The starting design is a 94-residue minibinder that lays its second helix across an invasion associated locus B family protein from the Rhizobium/Agrobacterium group.

Target: MDRLLKHTLLAACLLYMPFGANAAPVEWGNFGNWSVAVEPDRNFGCYVALRSKGDTILHFGMDLATEFPRFYLLLRNEKWKSLEDEKVYPLLFTFDSKKPLEVEAIASVSETSQDLAIGKLGGKFIVEAQKSSQLRITYADKEVANLPLEGAATAFYEMRACQDKTEETLRKSRNEAKQQDPFAKKP

Starting design: MSKRKGGEITEEDVEEVAEEEGISPEEVKRQVRESWDTLVDAFVEIMLKVDDVDDVSDEEAAQEILGATRRLLSHLSVSLILNLIRLFLKVMMN

Backbone model:
């Protein structure tokens, strides 16, 4: 009985593993105010997270679940209670004392979080964050975030290293699956 | 419908490049994915050297990125590299 139960429990765990469920991010490392992790829900794209002096966290990363690679930027704050799901919020992004950038954010509201998603900043964020000491984000002249940007270059370097390692791991896993398939040709 | 939906590569974009280069749309998609990290690195390197990213036209960015990437993408024709850069810049500068 106990030996049969062990095999049944193992098989059930493998069959009921929630593929595509909200798997926790896989930590890569911490670099000052920045952290780097792998996001399983975006097809294992790596991302950086930057904590502000307040409670706002900025996420920037690669969404690899789409047909083409895309960068994404999210603002998250557990204290936000008034966002309207799918509503567009016009934000101003101010890098140091430069001219503010007008940015459209789309709210994503769930039972556990309220996020603002920005789709059109892309590589400009990577470049401007490395050139700048501070990013201030405002909505209707109210501060949304005040983010120290020191360490951005290290964070982006580590995000690239994270992605390279993740892709290597996924490639090795696919090659091992081919070797266990009796009908596949070996490389 | 939306002419302001910049920042995305569309299926129409892929088909246009495929027709121009004489390769399949699937090969265009594969080349976009395979070249992406190289194009990001070239873009970042170049744009860190300019004072204001908003002052750089797409044509200027494309020429600088072409110069930086030719060694790394030397197995591709210059025409294809330029088309991949144009698709890439739709995402990165819009």
């Amino acid at each position: 009985m106990d030996r049969l139960l062990k095999h049944t429990l193992l098989a059930a765990c493998l069959l009921y593993m929630p593929f595509g469920a909200n798997a926790a991010p896989v930590e890569w490392g911490n670099f000052g105010n920045w952290s780097v992790a792998v996001e399983p829900d975006r097809n294992f794209g790596c991302y950086v997270a930057l904590r502000s002096k307040g409670d706002t966290i900025l996420h920037f990363g690669m969404d690899l679940a789409t047909e083409f690679p895309r960068f994404y930027l999210l603002l998250r704050n557990e204290k936000w209670k008034s966002l309207e799901d799918e509503k567009v919020y016009p934000l101003l992004f101010t890098f140091d004392s430069k001219k503010p950038l007008e940015v459209e954010a789309i709210a994503s509201v769930s039972e556990t979080s309220q996020d603002l998603a920005i789709g059109k900043l892309g590589g400009k964020f990577i470049v401007e964050a490395q050139k700048s000491s501070q990013l201030r984000i405002t909505y209707a002249d109210k501060e949304v975030a005040n983010l120290p940007l020191e360490g951005a270059a290290t964070a982006f370097y580590e995000m690239r290293a994270c992605q390279d390692k993740t892709e290597e791991t996924l490639r090795k896993s696919r090659n091992e699956a081919k070797q266990q398939d009796p009908f596949a040709k070996k490389p | 419908m939306s002419k302001r939906k910049g920042g995305e590569i569309t299926e129409e974009d892929v088909e246009e490049v495929a027709e121009e280069e004489g390769i399949s749309p699937e090969e265009v998609k594969r080349q976009v994915r395979e070249s992406w990290d190289t194009l990001v690195d070239a873009f970042v390197e170049i744009m860190l050297k300019v004072d204001d990213v908003d002052d750089v036209s797409d044509e200027e960015a494309a020429q600088e990125i072409l110069g930086a990437t030719r060694r790394l993408l030397s197995h591709l024709s210059v025409s294809l590299i330029l088309n991949l850069i144009r698709l890439f810049l739709k995402v990165m500068m819009n």

That helix runs from a target loop bearing Phe68 and Pro69, past Phe71, to a target helix bearing Val127 and Lys131. All structures and binding outcomes here are computed, and none is measured. Each design makes swaps in the template, the best binder so far.

## Design 1

Binder residues Val14 and Lys29 rest against target Phe68, while Lys29 and Asp54 form salt bridges with target Glu67 and Lys124, respectively. With Val14Met/Lys29Phe/Asp54Gln, is binding tightened or loosened?

Greatly loosened, by the look of the prediction, with no reliable placement of the binder. Removing both charge pairs may contribute, but the swaps cannot be judged separately.

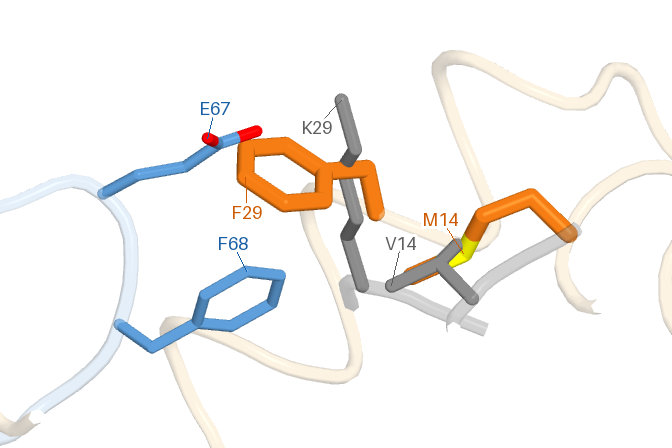
Lys29Phe and Val14Met overlaid on the template's pose near target Glu67 and Phe68, with old side chains gray, new ones orange and target residues blue. The close-ups each come from a single predicted structure, whose polar contacts are dashed; a bond that most other predictions lack is treated as absent in the text.

## Design 2

The binder's Arg33 hydrogen-bonds to the backbone of target Thr66 and leans on Pro69. Would dropping Arg33Ile from the panel mean missing a better binder?

No, predicted binding declines sharply, and the docking becomes uncertain. Isoleucine's short side chain cannot donate a hydrogen bond, so an anchor to the loop is probably lost.

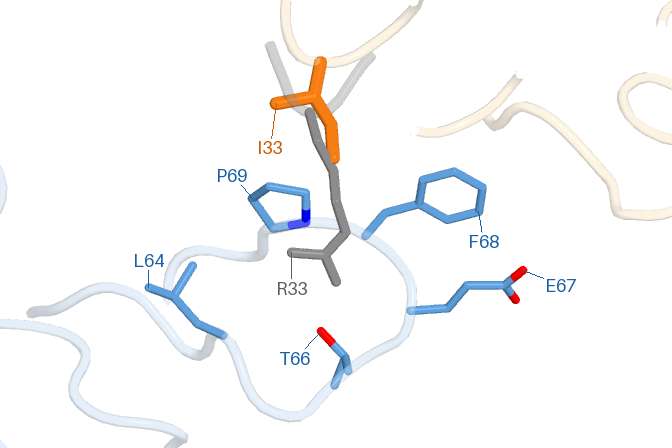
Arg33Ile overlaid on the template's pose beside target Thr66, Glu67 and Pro69.

## Design 3

On the binder, Glu8 pairs with target Arg70, Ile9 touches target Phe68, and Glu11 sits near the like-charged target Glu67. Is binding preserved in Glu8Leu/Ile9Tyr/Glu11Lys?

No, it is predicted to be much reduced, and no convincing complex emerges. Losing the salt bridge or enlarging position 9 might outweigh any relief of repulsion.

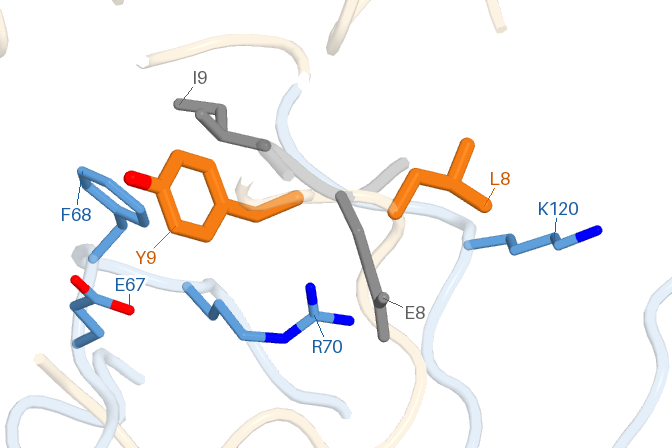
Glu8Leu and Ile9Tyr overlaid on the template's pose near target Phe68 and Arg70.

## Design 4

Trp36, on the binder's second helix, lies against target Met62 and Pro69. Is Trp36Phe affinity-enhancing, affinity-reducing or neutral?

Strongly affinity-reducing in the model, which cannot place the binder with confidence. An aromatic ring alone seems insufficient here, as phenylalanine lacks tryptophan's breadth and its ring NH.

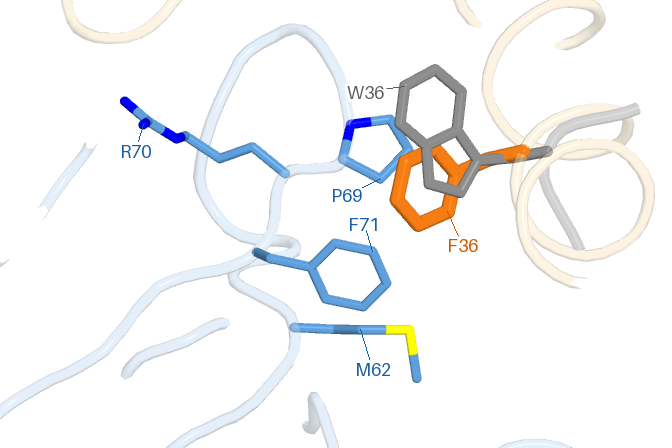
Trp36Phe among target Met62, Pro69, Arg70 and Phe71.

## Design 5

Gly6, in the binder's opening loop, just grazes target Lys120. Does Gly6Gln make the binder bind better?

No, computed binding is far worse, with no dependable pose. So faint a contact does not explain this, though the loop may need glycine's backbone freedom.

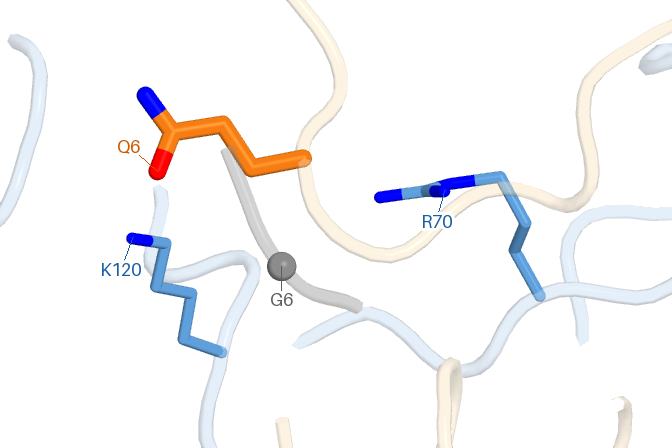
Gly6Gln overlaid on the template's pose near target Arg70 and Lys120.

## Design 6

The binder's Ile9 meets target Phe68, its Trp36 meets Met62 and Pro69, and its terminal Asn94 brushes Lys120. Does Ile9Leu/Trp36Phe/Asn94Arg tighten or loosen binding?

It loosens predicted binding severely, leaving the arrangement unresolved. Trp36Phe does that alone, so little can be inferred about its companions.

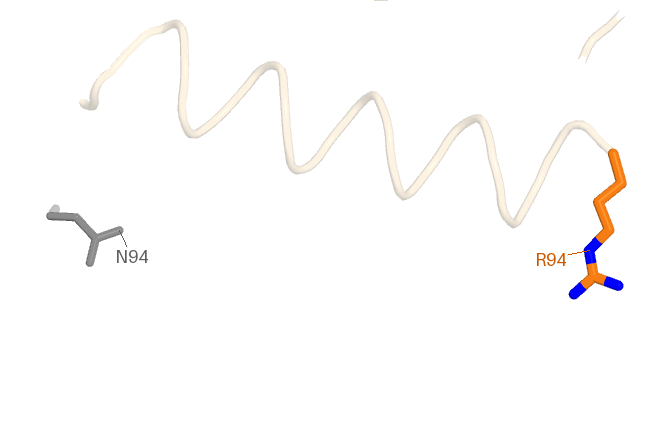
Asn94Arg overlaid on the template's pose, with no target residue near enough to draw.

## Design 7

Asp41, on the binder's second helix, forms a salt bridge with target Arg160. Would passing over Asp41His mean missing a better binder?

No, modelled binding falls steeply, and the binder finds no clear seat. Histidine cannot offer arginine a negative partner, which is the likely cause.

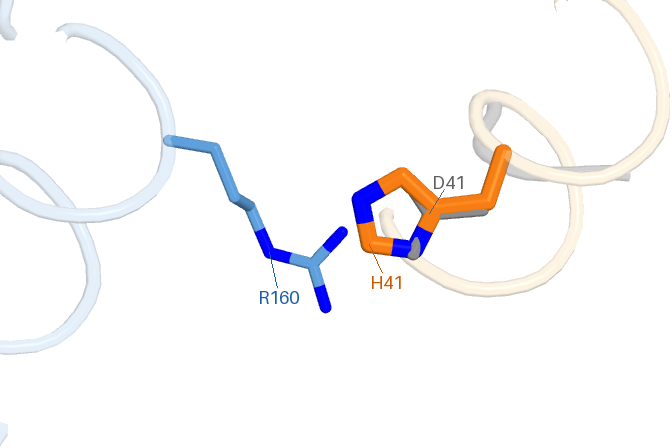
Asp41His overlaid on the template's pose beside target Arg160.

## Design 8

Binder residues Ile9 and Val40 contact target Phe68 and Phe71, respectively, while Met93, in the fourth helix, has no lasting partner. Is binding preserved with Ile9Phe/Val40Met/Met93Asp?

No, it is reduced in the prediction. Phe9 and Met40 keep the old contacts and add target Pro69 and Ile126, respectively, and Asp93 stays unengaged. However, binder Val44 loses Ile126 and binder Leu48 loses Gln130. The longer methionine may displace its neighbor, although no swap is isolated.

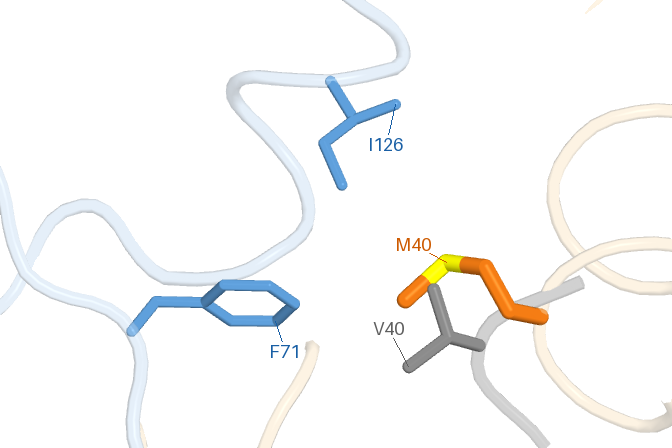
Val40Met beside target Phe71 and Ile126.

## Design 9

Asp37, on the binder's second helix, lies against target Arg160 and near the negatively charged target Asp164. Does Asp37Leu improve binding?

Yes, predicted binding goes up, and this becomes the template. Leu37 nestles against target Met62, Arg160 and Gln163, and binder Val91 picks up target Arg70. Leucine probably removes charge repulsion while covering the nonpolar parts of nearby side chains.

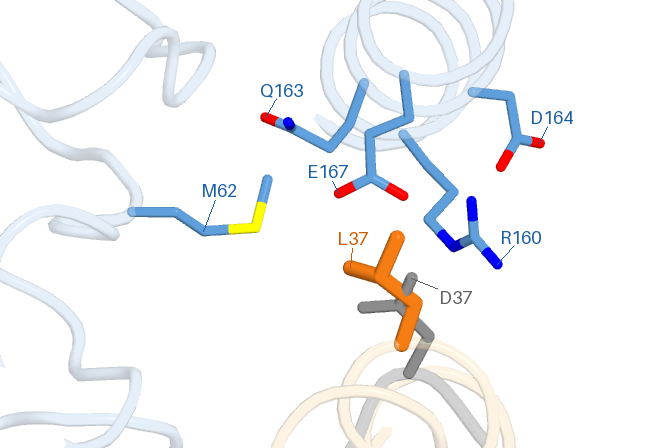
Asp37Leu among target Met62, Arg160, Gln163 and Asp164.

## Design 10

The binder's Val32 touches target Phe68, whereas Leu39, on the same helix, and Ser74, in a loop, make no consistent target contact. How should Val32Tyr/Leu39Phe/Ser74Gly be classed: enhancing, reducing or neutral?

Affinity-enhancing, as modelled, so all three swaps join Leu37 in the template. Tyr32 spans target Phe68 and Pro69, while Phe39 and Gly74 remain unengaged. Binder Trp36 gains packing against target Met62 and Leu64, plus a hydrogen bond to Pro69's backbone. The tyrosine ring may seat the loop better, but the other swaps could help by reshaping the binder.

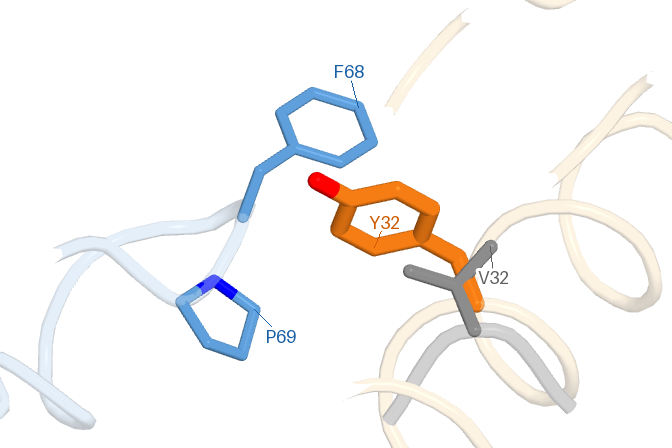
Val32Tyr beside target Phe68 and Pro69.

## Design 11

The binder's Glu11 lies near target Glu67, its Asp51 skims Lys131, and its Met92, in the fourth helix, rests on Phe71 and Gly123. With Glu11Asp/Asp51Glu/Met92Phe, is binding tighter or looser?

Looser, going by the model. Asp11 and Glu51 sit much as their predecessors do. Phe92 keeps both contacts and adds a backbone-to-backbone hydrogen bond with Gly123, but binder Trp36 loses its bond to target Pro69. That trade may be unfavorable.

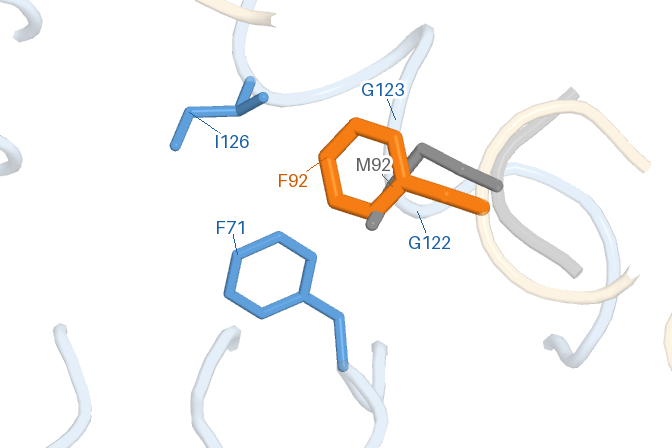
Met92Phe near target Phe71, Gly123 and Ile126.

## Design 12

Lys5, in the binder's opening loop, makes only glancing contact with target Lys120. Would leaving out Lys5Asn mean missing a better binder?

No, it is expected to bind about the same, and the template keeps Lys5. Asn5 has no persistent target contact, suggesting this side chain contributes little.

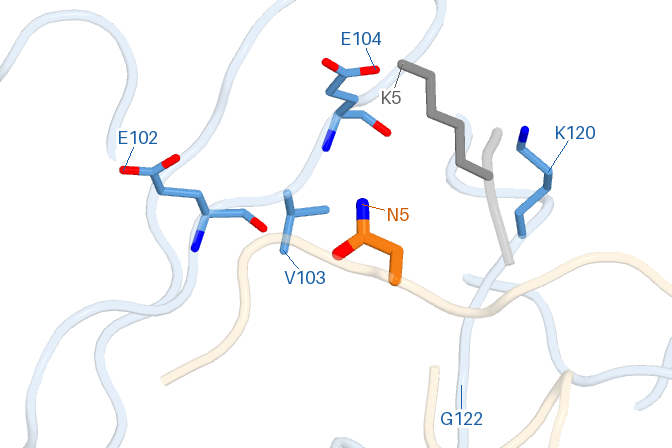
Lys5Asn near target Glu104 and Lys120, with the template overlaid on the new pose.

## Design 13

The binder's Lys3 scarcely reaches target Glu104, and its Leu37 now contacts Arg160 and Gln163. Its Trp36 fits among target Met62, Leu64, Pro69, Arg70 and Phe71. Is binding preserved in Lys3Glu/Trp36Phe/Leu37Met?

No, computed binding is reduced. Phe36 touches only Pro69 and Arg70 and lacks the hydrogen bond. Met37 meets target Met62 and Arg160, while Glu3 has no stable partner. Given Design 4, losing tryptophan is the likeliest cause.

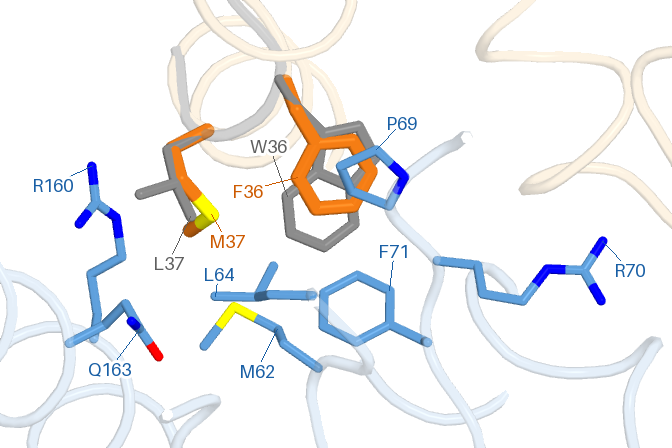
Trp36Phe and Leu37Met among target Met62, Pro69, Arg70 and Arg160.

## Design 14

Binder residues Ile9 and Tyr32 share target Phe68, with Tyr32 also covering Pro69, and binder Val40 meets target Phe71. Does Ile9Leu/Tyr32Leu/Val40Phe count as enhancing, reducing or neutral?

It is predicted to be strongly affinity-reducing. Leu9 keeps Phe68 and Phe40 adds target Ile126, but Leu32 loses its hold. Binder Arg33 and Trp36 lose their hydrogen bonds to the target loop's backbone. Arg33 instead finds target Leu64 and a salt bridge with Glu167, and binder Glu11 touches Phe68. Less bulk at 32 and more at 40 may shift the helix.

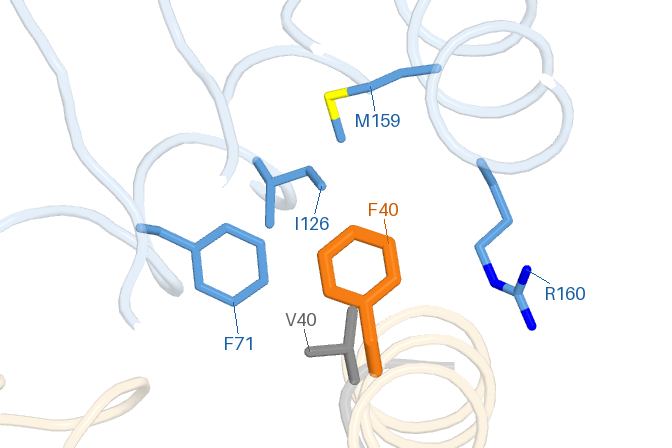
Val40Phe among target Phe71, Ile126, Met159 and Arg160.

## Design 15

Lys29, on the binder's second helix, lies along target Glu67 and Phe68 and forms a salt bridge with Glu67. Does Lys29Gln give a better binder?

No, predicted binding stays about the same, and the template is unchanged. Gln29 retains the packing and hydrogen-bonds to Glu67's backbone, plausibly making up for the salt bridge.

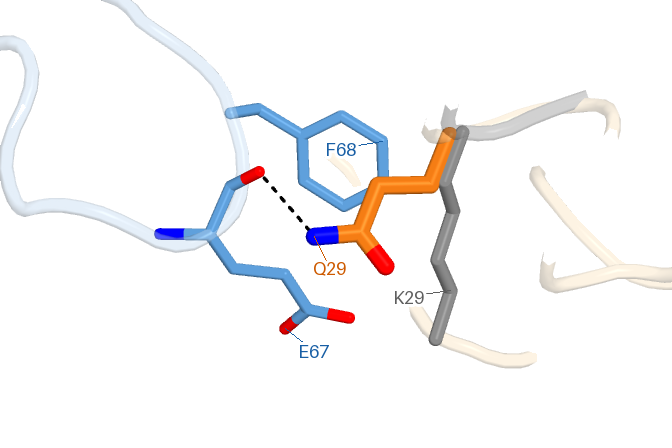
Lys29Gln beside target Glu67 and Phe68.

## What the target wants

The best overall is Design 10, carrying Val32Tyr/Asp37Leu/Leu39Phe/Ser74Gly, with a confidently modelled interface and far better predicted binding than the start.

Final design: MSKRKGGEITEEDVEEVAEEEGISPEEVKRQYRESWLTFVDAFVEIMLKVDDVDDVSDEEAAQEILGATRRLLGHLSVSLILNLIRLFLKVMMN

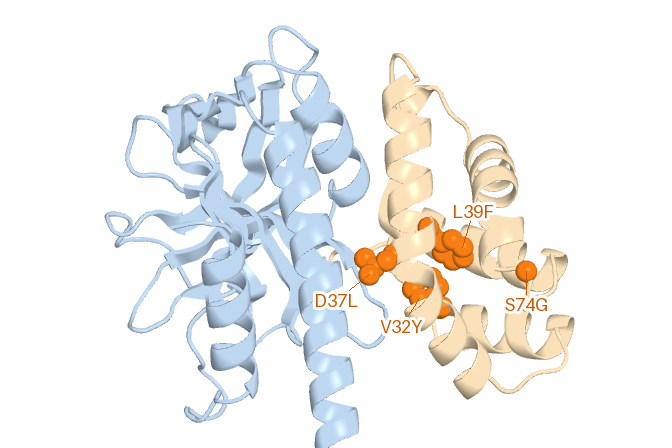
The final complex, with the target pale blue, the binder pale orange and side chains that differ from the start as orange spheres.

The predictions favor an interface carried by the binder's second helix. Single swaps support arginine at 33 for bonding to the target's backbone, tryptophan at 36 for broad packing, leucine over aspartate at 37 near target Asp164, and an acid at 41 facing target Arg160. Position 29 accepts lysine or glutamine. Tyrosine at 32 and compact valine at 40 look favorable, though only from combined swaps. Binder Phe43, Val44, Met47 and Leu48 cover the target helix around Val127 but are untested.

The predictions argue against replacing binder Gly6 with glutamine, shrinking Trp36, or adding bulk that gains local contacts while costing hydrogen bonds to the target's Thr66–Pro69 loop.